# Side-chain substitutions in a nanobody against an HPF/RaiA family protein

The target was an HPF/RaiA family ribosome-associated protein from a Candidatus Woesearchaeota archaeon: MNEIQYSGISDLNEEERDTLNEISSKSYEKIKNLLKKDDTTVSVHIKTYRQKGEKKKYSVTVKALAPATSIFRSGTTNWIFANALNDAFDRVQNEIKNHFKM

The starting binder was a 123-residue nanobody: QVQLQESGGGLVQAGGSLRLSCAASGQFLRGNDTGWFRQAPGKEREFVALIFSDDGLTYYADSVQGRFTISRDNAETTVYLQMNSLKPEDTAVYYCAAVEFVYSITTGSFDYWGQGTQVTVSS

This is the structural model for those sequences.
């Protein structure tokens, strides 16, 4: 089925969507290898916050789910989308490693 | 202080359907991941279904996949468990559970629990 699920992406521009797909695909493979499950699902949820003016702030939530395992998730916020996204994935990977004493 | 309240349990014949509801005071469930657990006589409480508060993603135990559906009303204040194609093995007390951030599908991961509602499936 769908290995990576995205939500909250309607406010992302084309470049941000490309970044989302590129980073998430690479990170999904790492997560799948850490969980050792081919049927791993990763969920990425984006919230975009606008201050008065033109700045955007991004909140990224990543979840990793596999059958019969714990749920691993993180939330990060950053003014730079790629940084929020990478940090959220790194935290999930670390949670998986800590859970399995890697 | 916060109590979850299940409703909709009862006696049903095999192959039938029931819909369970879980509510709490005010808008408590809006900000919480909510799940269903069940406990059959002589067994440990087991995970059934989960819905995440932030994105609505759902997750199911293998034993109920394709037969049960967890959902929320439009106001996100009530969580439902639609149970179709019920089997005698589904007989249990069903518990609603909630937590701000779920990290596992174990009972210890959930902070708030209801009193449970009995579901009995006759053959």
């Amino acid at each position: 089925m769908n290995e990576i699920q995205y939500s909250g992406i309607s406010d992302l521009n084309e470049e941000e969507r490309d970044t989302l797909n590129e980073i998430s695909s690479k990170s999904y493979e790492k997560i799948k290898n850490l969980l050792k499950k081919d049927d791993t699902t990763v969920s990425v949820h984006i919230k975009t916050y606008r201050q008065k003016g033109e700045k955007k702030k991004y909140s990224v939530t990543v979840k990793a789910l596999a059958p019969a395992t714990s749920i691993f998730r993180s939330g990060t916020t950053n003014w730079i989308f790629a940084n929020a996204l990478n940090d959220a994935f790194d935290r999930v990977q670390n949670e998986i490693k800590n859970h399995f004493k890697m | 202080q916060v109590q979850l309240q299940e409703s909709g349990g009862g006696l049903v014949q095999a192959g039938g359907s029931l819909r369970l509801s879980c509510a709490a005071s005010g808008q408590f469930l809006r900000g919480n991941d909510t799940g269903w657990f069940r406990q059959a006589p002589g067994k440990e409480r087991e995970f059934v279904a989960l819905i995440f508060s932030d994105d609505g993603l759902t997750y199911y135990a293998d034993s109920v996949q394709g037969r049960f559906t967890i959902s929320r009303d439009n106001a996100e204040t009530t969580v439902y468990l639609q149970m179709n194609s019920l089997k005698p093995e589904d007989t249990a007390v069903y518990y609603c559970a909630a937590v701000e951030f779920v990290y596992s599908i174990t009972t210890g991961s959930f902070d708030y629990w209801g009193q449970g509602t009995q579901v009995t499936v006759s053959s």

The site comprised target strand residues, including S43, H45, K63, L65 and R73, and a loop bearing A66 through I71. The nanobody met it with all three complementarity-determining regions (CDRs). Numbering runs sequentially along each chain and follows no antibody scheme.

All structures and binding outcomes described here were computed, not measured. Each variant was compared with the parent sequence, meaning the best design up to that point.

## CDR2 and CDR3 at the strands and loop

The first variant combined F52E and V102Y. In CDR2, F52 had rested against target K63, L65, I71 and R73. In CDR3, V102 had touched I71 and hydrogen-bonded through its backbone to R73. In the modelled complex, the variant bound far less favorably than the parent sequence. No reliable binding mode emerged. A carboxylate probably suited the nonpolar surface beneath F52 poorly, although the bulky tyrosine could also have interfered.

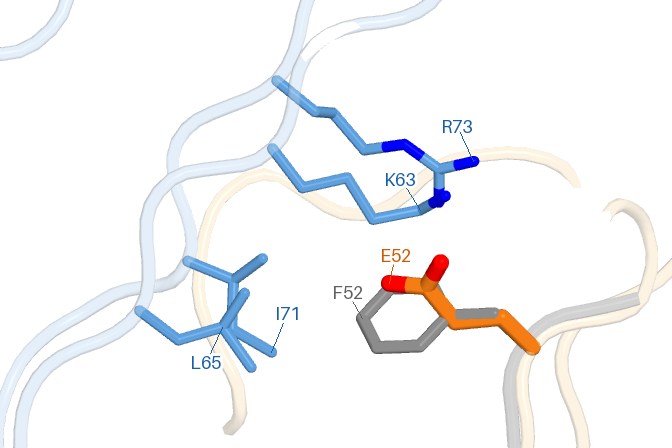
F52E is overlaid on the parent's pose, with the old side chain gray, the new one orange, and target K63, L65, I71 and R73 blue. Only one of the repeated predictions is pictured each time, with dashes for its possible hydrogen bonds; the discussion ignores those that don't recur across predictions.

Next came D55Y with Y103G. Binder D55 had formed a salt bridge with target K63, hydrogen-bonded to S43 and touched H45, while Y103 had paired backbones with I71 and leaned on R73. The predicted verdict was much worse. The binder could not be placed with confidence, perhaps because tyrosine removed a charge pair or glycine loosened CDR3.

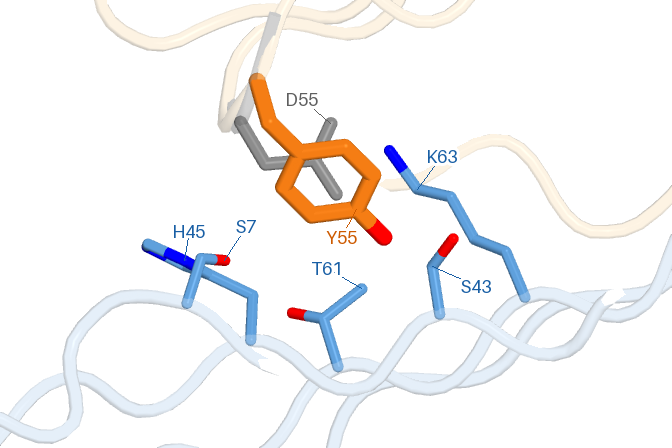
D55Y is shown with target S43, H45 and K63.

Y59M and Y103T replaced two tyrosines. Y59 had touched target L65 and hydrogen-bonded to the backbone of A66 and A68, and Y103 had engaged I71 and R73. The pair was predicted to enhance affinity, and both substitutions entered the parent sequence. M59 lay against L65, T69 and I71, whereas T103 only grazed I71. Flexible methionine may have fitted this largely nonpolar patch, but its effect could not be separated from that of threonine.

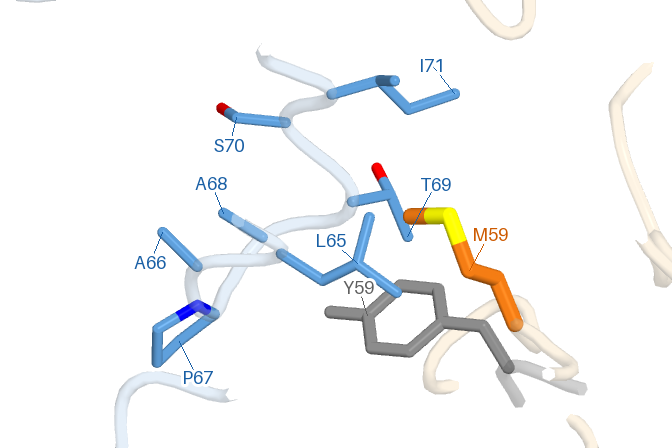
Y59M is shown beside target L65, T69 and I71.

## Around target K63 and R73

F52Q and F101E replaced two phenylalanines. F52 had covered target K63, L65, I71 and R73, and F101 had lain against R73 and S74. In the prediction, this variant looked like a long step backward. Its position on the target was uncertain. Glutamate might have been expected to attract R73, but any such benefit was apparently outweighed, possibly by lost aromatic packing.

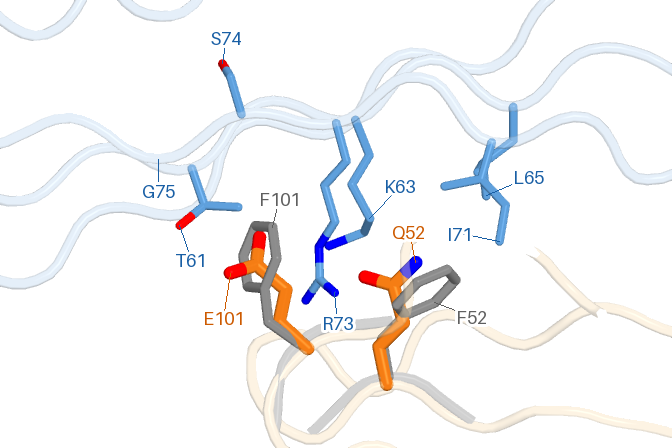
F52Q and F101E are overlaid on the parent's pose near target K63, L65, I71, R73 and S74.

D33Q and D55S neutralized two aspartates. D33, in CDR1, had formed a salt bridge with target R73, while D55 had paired with K63 and hydrogen-bonded to S43. Under these substitutions, computed affinity fell sharply. No dependable complex was obtained. Glutamine and serine can form hydrogen bonds but carry no charge, so at least one of the salt bridges probably mattered.

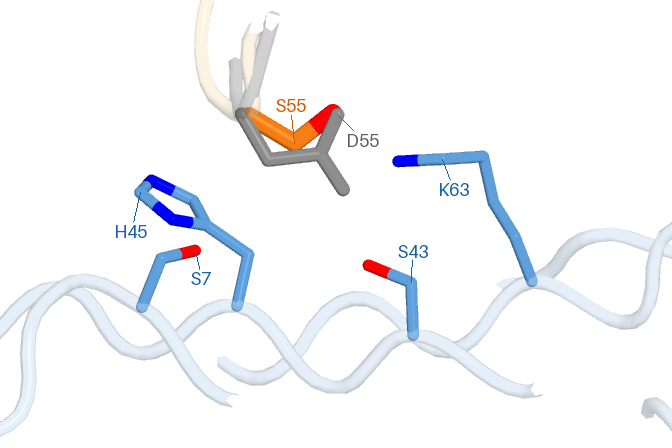
D55S is overlaid on the parent's pose near target S43, H45 and K63.

D54N and L57A both lay in CDR2. D54 had bridged target K63 and R73 and met H45 through packing and a backbone hydrogen bond. L57 had only brushed Q5, T41, S43, K63 and L65. With both in place, the binder was predicted to fall far short of the parent sequence. Its contacts could not be assigned. Because asparagine nearly preserves the shape of aspartate, lost charge was a plausible cause, as was the smaller side chain at 57.

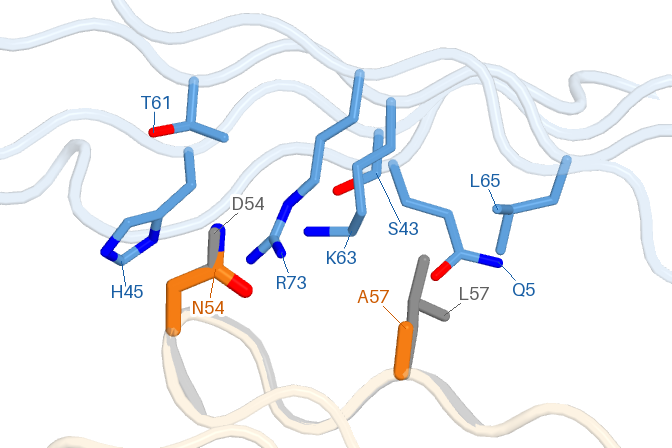
D54N and L57A are overlaid on the parent's pose near target Q5, H45, K63, L65 and R73.

## CDR2 across the strand surface

L57D was combined with F101Y. L57 had sat loosely over the target strands, and F101 had contacted R73 and S74. Modelled with the target, the variant bound much less favorably than the parent sequence. It had no well-defined orientation. Aspartate may have paid a desolvation penalty near L65, although the added hydroxyl at 101 could not be excluded as a cause.

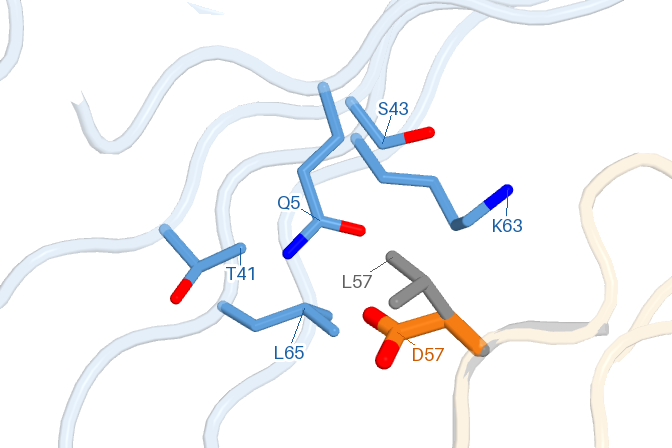
L57D is overlaid on the parent's pose near target Q5, T41, S43, K63 and L65.

L57W came with M59Y, which restored the original tyrosine. L57 had made only glancing contact with the strands, while M59 had touched target L65, T69 and I71. The computed verdict was better, and this variant became the parent sequence.

W57 spread over Q5, T41, S43, K63 and L65 and hydrogen-bonded to Q5, while Y59 rested on T41 and L65. Elsewhere, binder T103 gained a backbone hydrogen bond with I71, F52 lost contact with L65, and D54 gave up its H45 packing and R73 salt bridge. The broad indole probably filled space that leucine had left open, though tryptophan was not introduced alone.

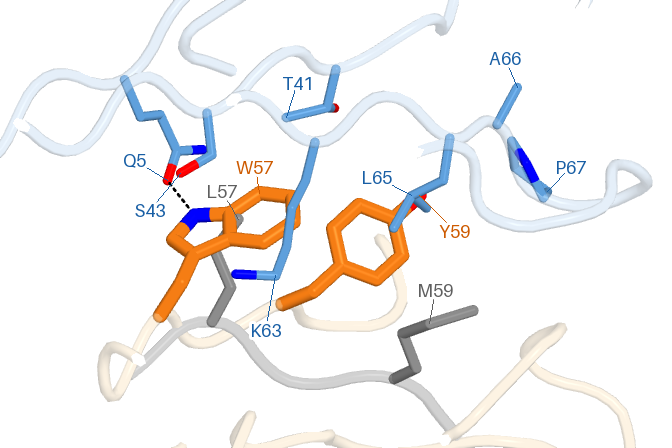
L57W and M59Y are shown with target Q5, T41, S43, K63 and L65.

The next variant carried F52Q and W57L. F52 had contacted target K63, I71 and R73, and W57 had covered the strand surface around Q5 and L65. The pair was predicted to reduce affinity severely. No convincing arrangement was found. Since leucine at 57 had supported a defined complex earlier, suspicion fell mainly on the loss of F52.

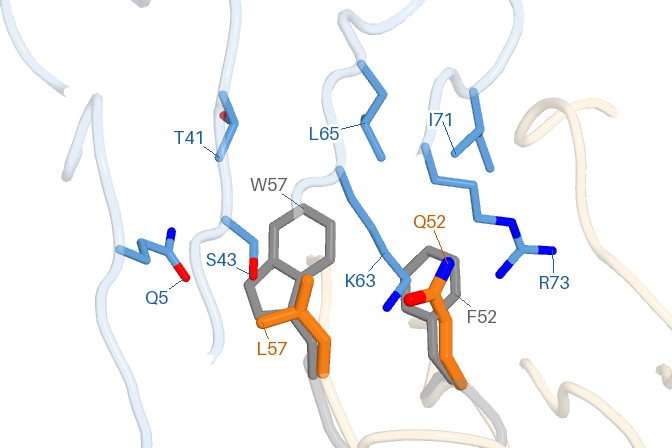
W57L and F52Q are overlaid on the parent's pose near target Q5, K63, L65, I71 and R73.

D54N was then paired with Y59V. D54 had formed a salt bridge with target K63, and Y59 had lain on T41 and L65. The model made this look like a major setback. The interface was left unresolved. A second poor result with D54N suggested that its charge mattered, but valine may also have been too short to replace the ring at 59.

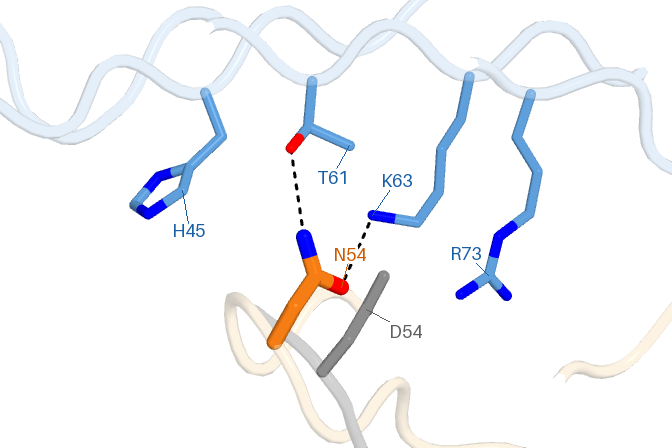
D54N is shown with target H45, T61, K63 and R73.

D54E and Y59G altered the same positions, which had engaged target K63 and the T41 and L65 patch, respectively. Under this pair, predicted affinity dropped steeply. No trustworthy contacts could be read. Keeping the negative charge was therefore insufficient here: glutamate may have been too long, or glycine may have sacrificed too much packing and rigidity.

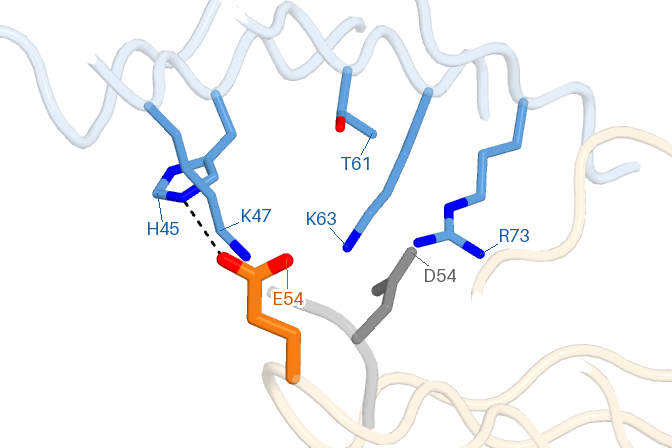
D54E is shown with target H45, K47, T61, K63 and R73.

## Contacts with target I71, K63 and Q5

L50Q and V102K replaced two aliphatic residues. L50 had just reached target I71, while V102 had packed against it and made a backbone hydrogen bond to R73. With these substitutions in place, the modelled binder greatly underperformed the parent sequence. Its placement was unreliable. Both polar side chains may have been poor partners for I71, and lysine may also have been repelled by R73.

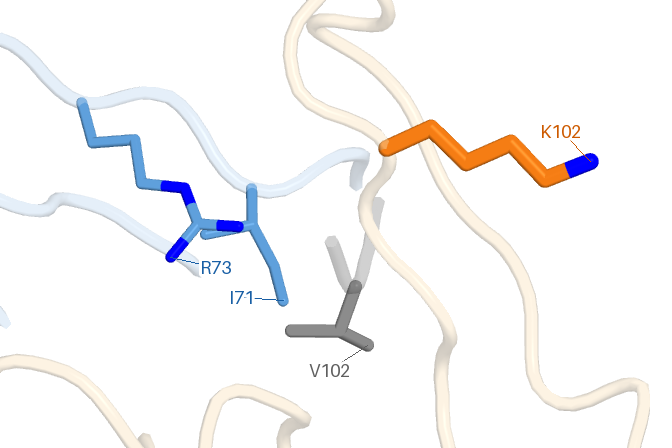
V102K is overlaid on the parent's pose beside target I71 and R73.

D54Q and W57Y changed the residues that had, respectively, paired with target K63 and covered the strands while bonding to Q5. In the computed complex, the variant bound far less favorably than the parent sequence. No clear binding geometry emerged. Glutamine could not preserve the salt bridge, and tyrosine may not have matched the reach of tryptophan, so either could have been responsible.

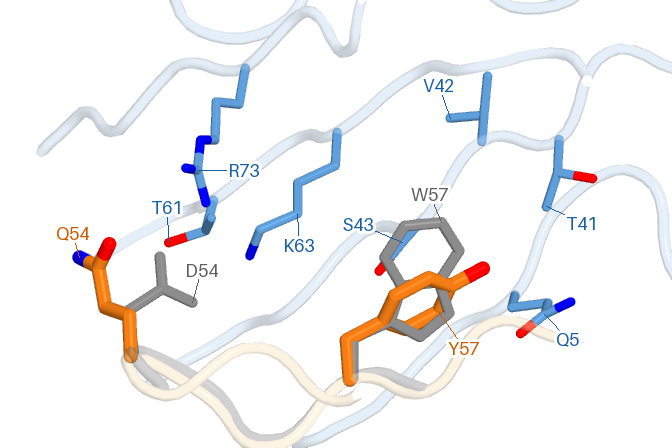
W57Y and D54Q are overlaid on the parent's pose near target Q5, T41, S43, K63 and R73.

## CDR3 and the interface periphery

F101R and I105L both fell in CDR3, where F101 had leaned on target R73 and I105 on P67. The prediction classed the pair as affinity-enhancing, and both were carried into the parent sequence. L105 reached L65 as well as P67. R101 still lay against R73, despite their like charges, and binder V102 lost its backbone hydrogen bond to R73. The different branching of leucine may have improved nonpolar packing, and arginines can stack on one another, but the contacts did not fully explain the gain.

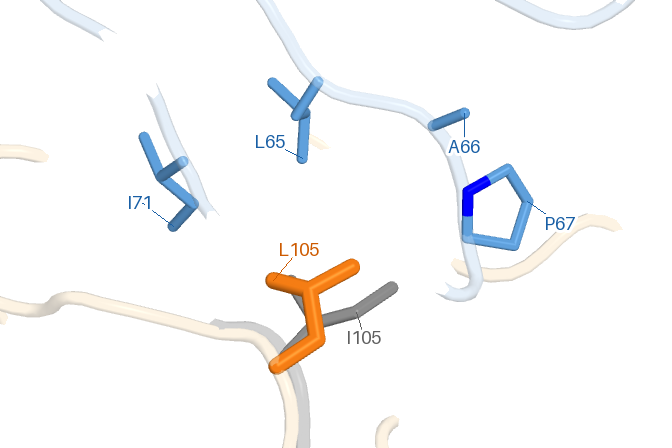
I105L is shown with target L65, A66, P67 and I71.

V99G and E100R changed CDR3 residues that had made no consistent contact with the target. Under these substitutions, expected affinity held about steady, and the parent sequence was retained. Neither new residue engaged the target. Binder V102 regained its backbone hydrogen bond to R73 but lost its packing against I71, changes that may have offset each other.

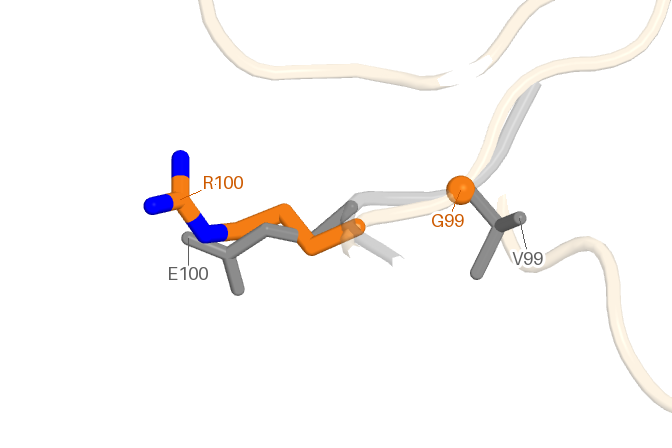
V99G and E100R are shown, with no target residue near enough to draw.

R30S in CDR1 and F110Y in CDR3 also replaced residues without lasting target contacts. With both in place, the binder roughly matched the parent sequence in predicted binding, and neither was kept. S30 and Y110 formed no stable contacts either, which probably explained the lack of effect.

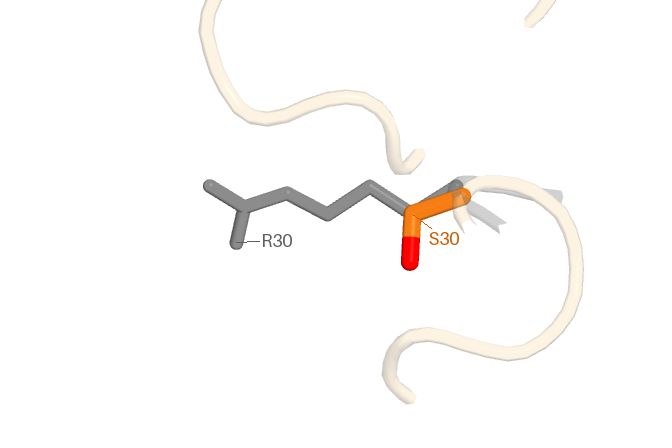
R30S is shown, with no target residue within drawing range.

## What the target favored

The best design overall carried L57W, F101R, Y103T and I105L: QVQLQESGGGLVQAGGSLRLSCAASGQFLRGNDTGWFRQAPGKEREFVALIFSDDGWTYYADSVQGRFTISRDNAETTVYLQMNSLKPEDTAVYYCAAVERVTSLTTGSFDYWGQGTQVTVSS

It was predicted to bind far better than the starting nanobody, and its interface was modelled with confidence.

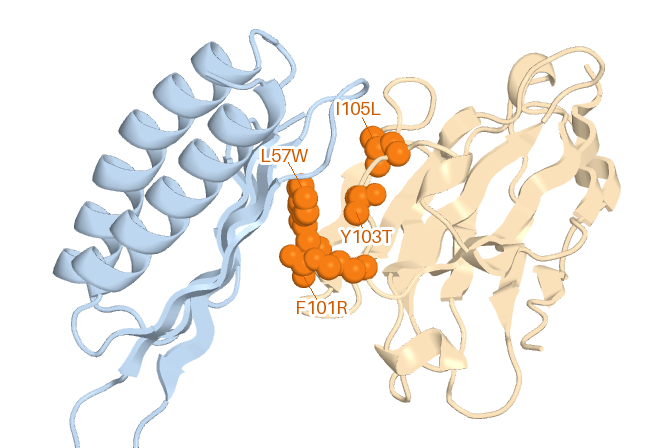
The final complex is shown with the target pale blue, the binder pale orange and the side chains that differ from the start as orange spheres.

Because substitutions came in pairs, preferences at individual positions remained inferences. The predictions favored acidic side chains facing the target's basic residues, with binder D33 at R73 and binder D54 and D55 at K63. They also favored aromatic packing from CDR2: F52 over K63, I71 and R73, W57 across the strands with a hydrogen bond to Q5, and Y59 over T41 and L65. Methionine was also accommodated at 59.

In CDR3, the favored arrangement placed nonpolar V102 against target I71 and L105 against L65 and P67, with the backbone of T103 bonded to I71. Position 101 accepted phenylalanine or arginine against R73, while the substitutions tried at 30, 99, 100 and 110 made little difference.

The predictions argued against replacing the interface aspartates, making F52 polar, or shrinking position 59 to valine or glycine. Alanine, aspartate or tyrosine at 57, glutamate or tyrosine at 101, and lysine or tyrosine at 102 likewise appeared only in variants with much weaker predicted binding.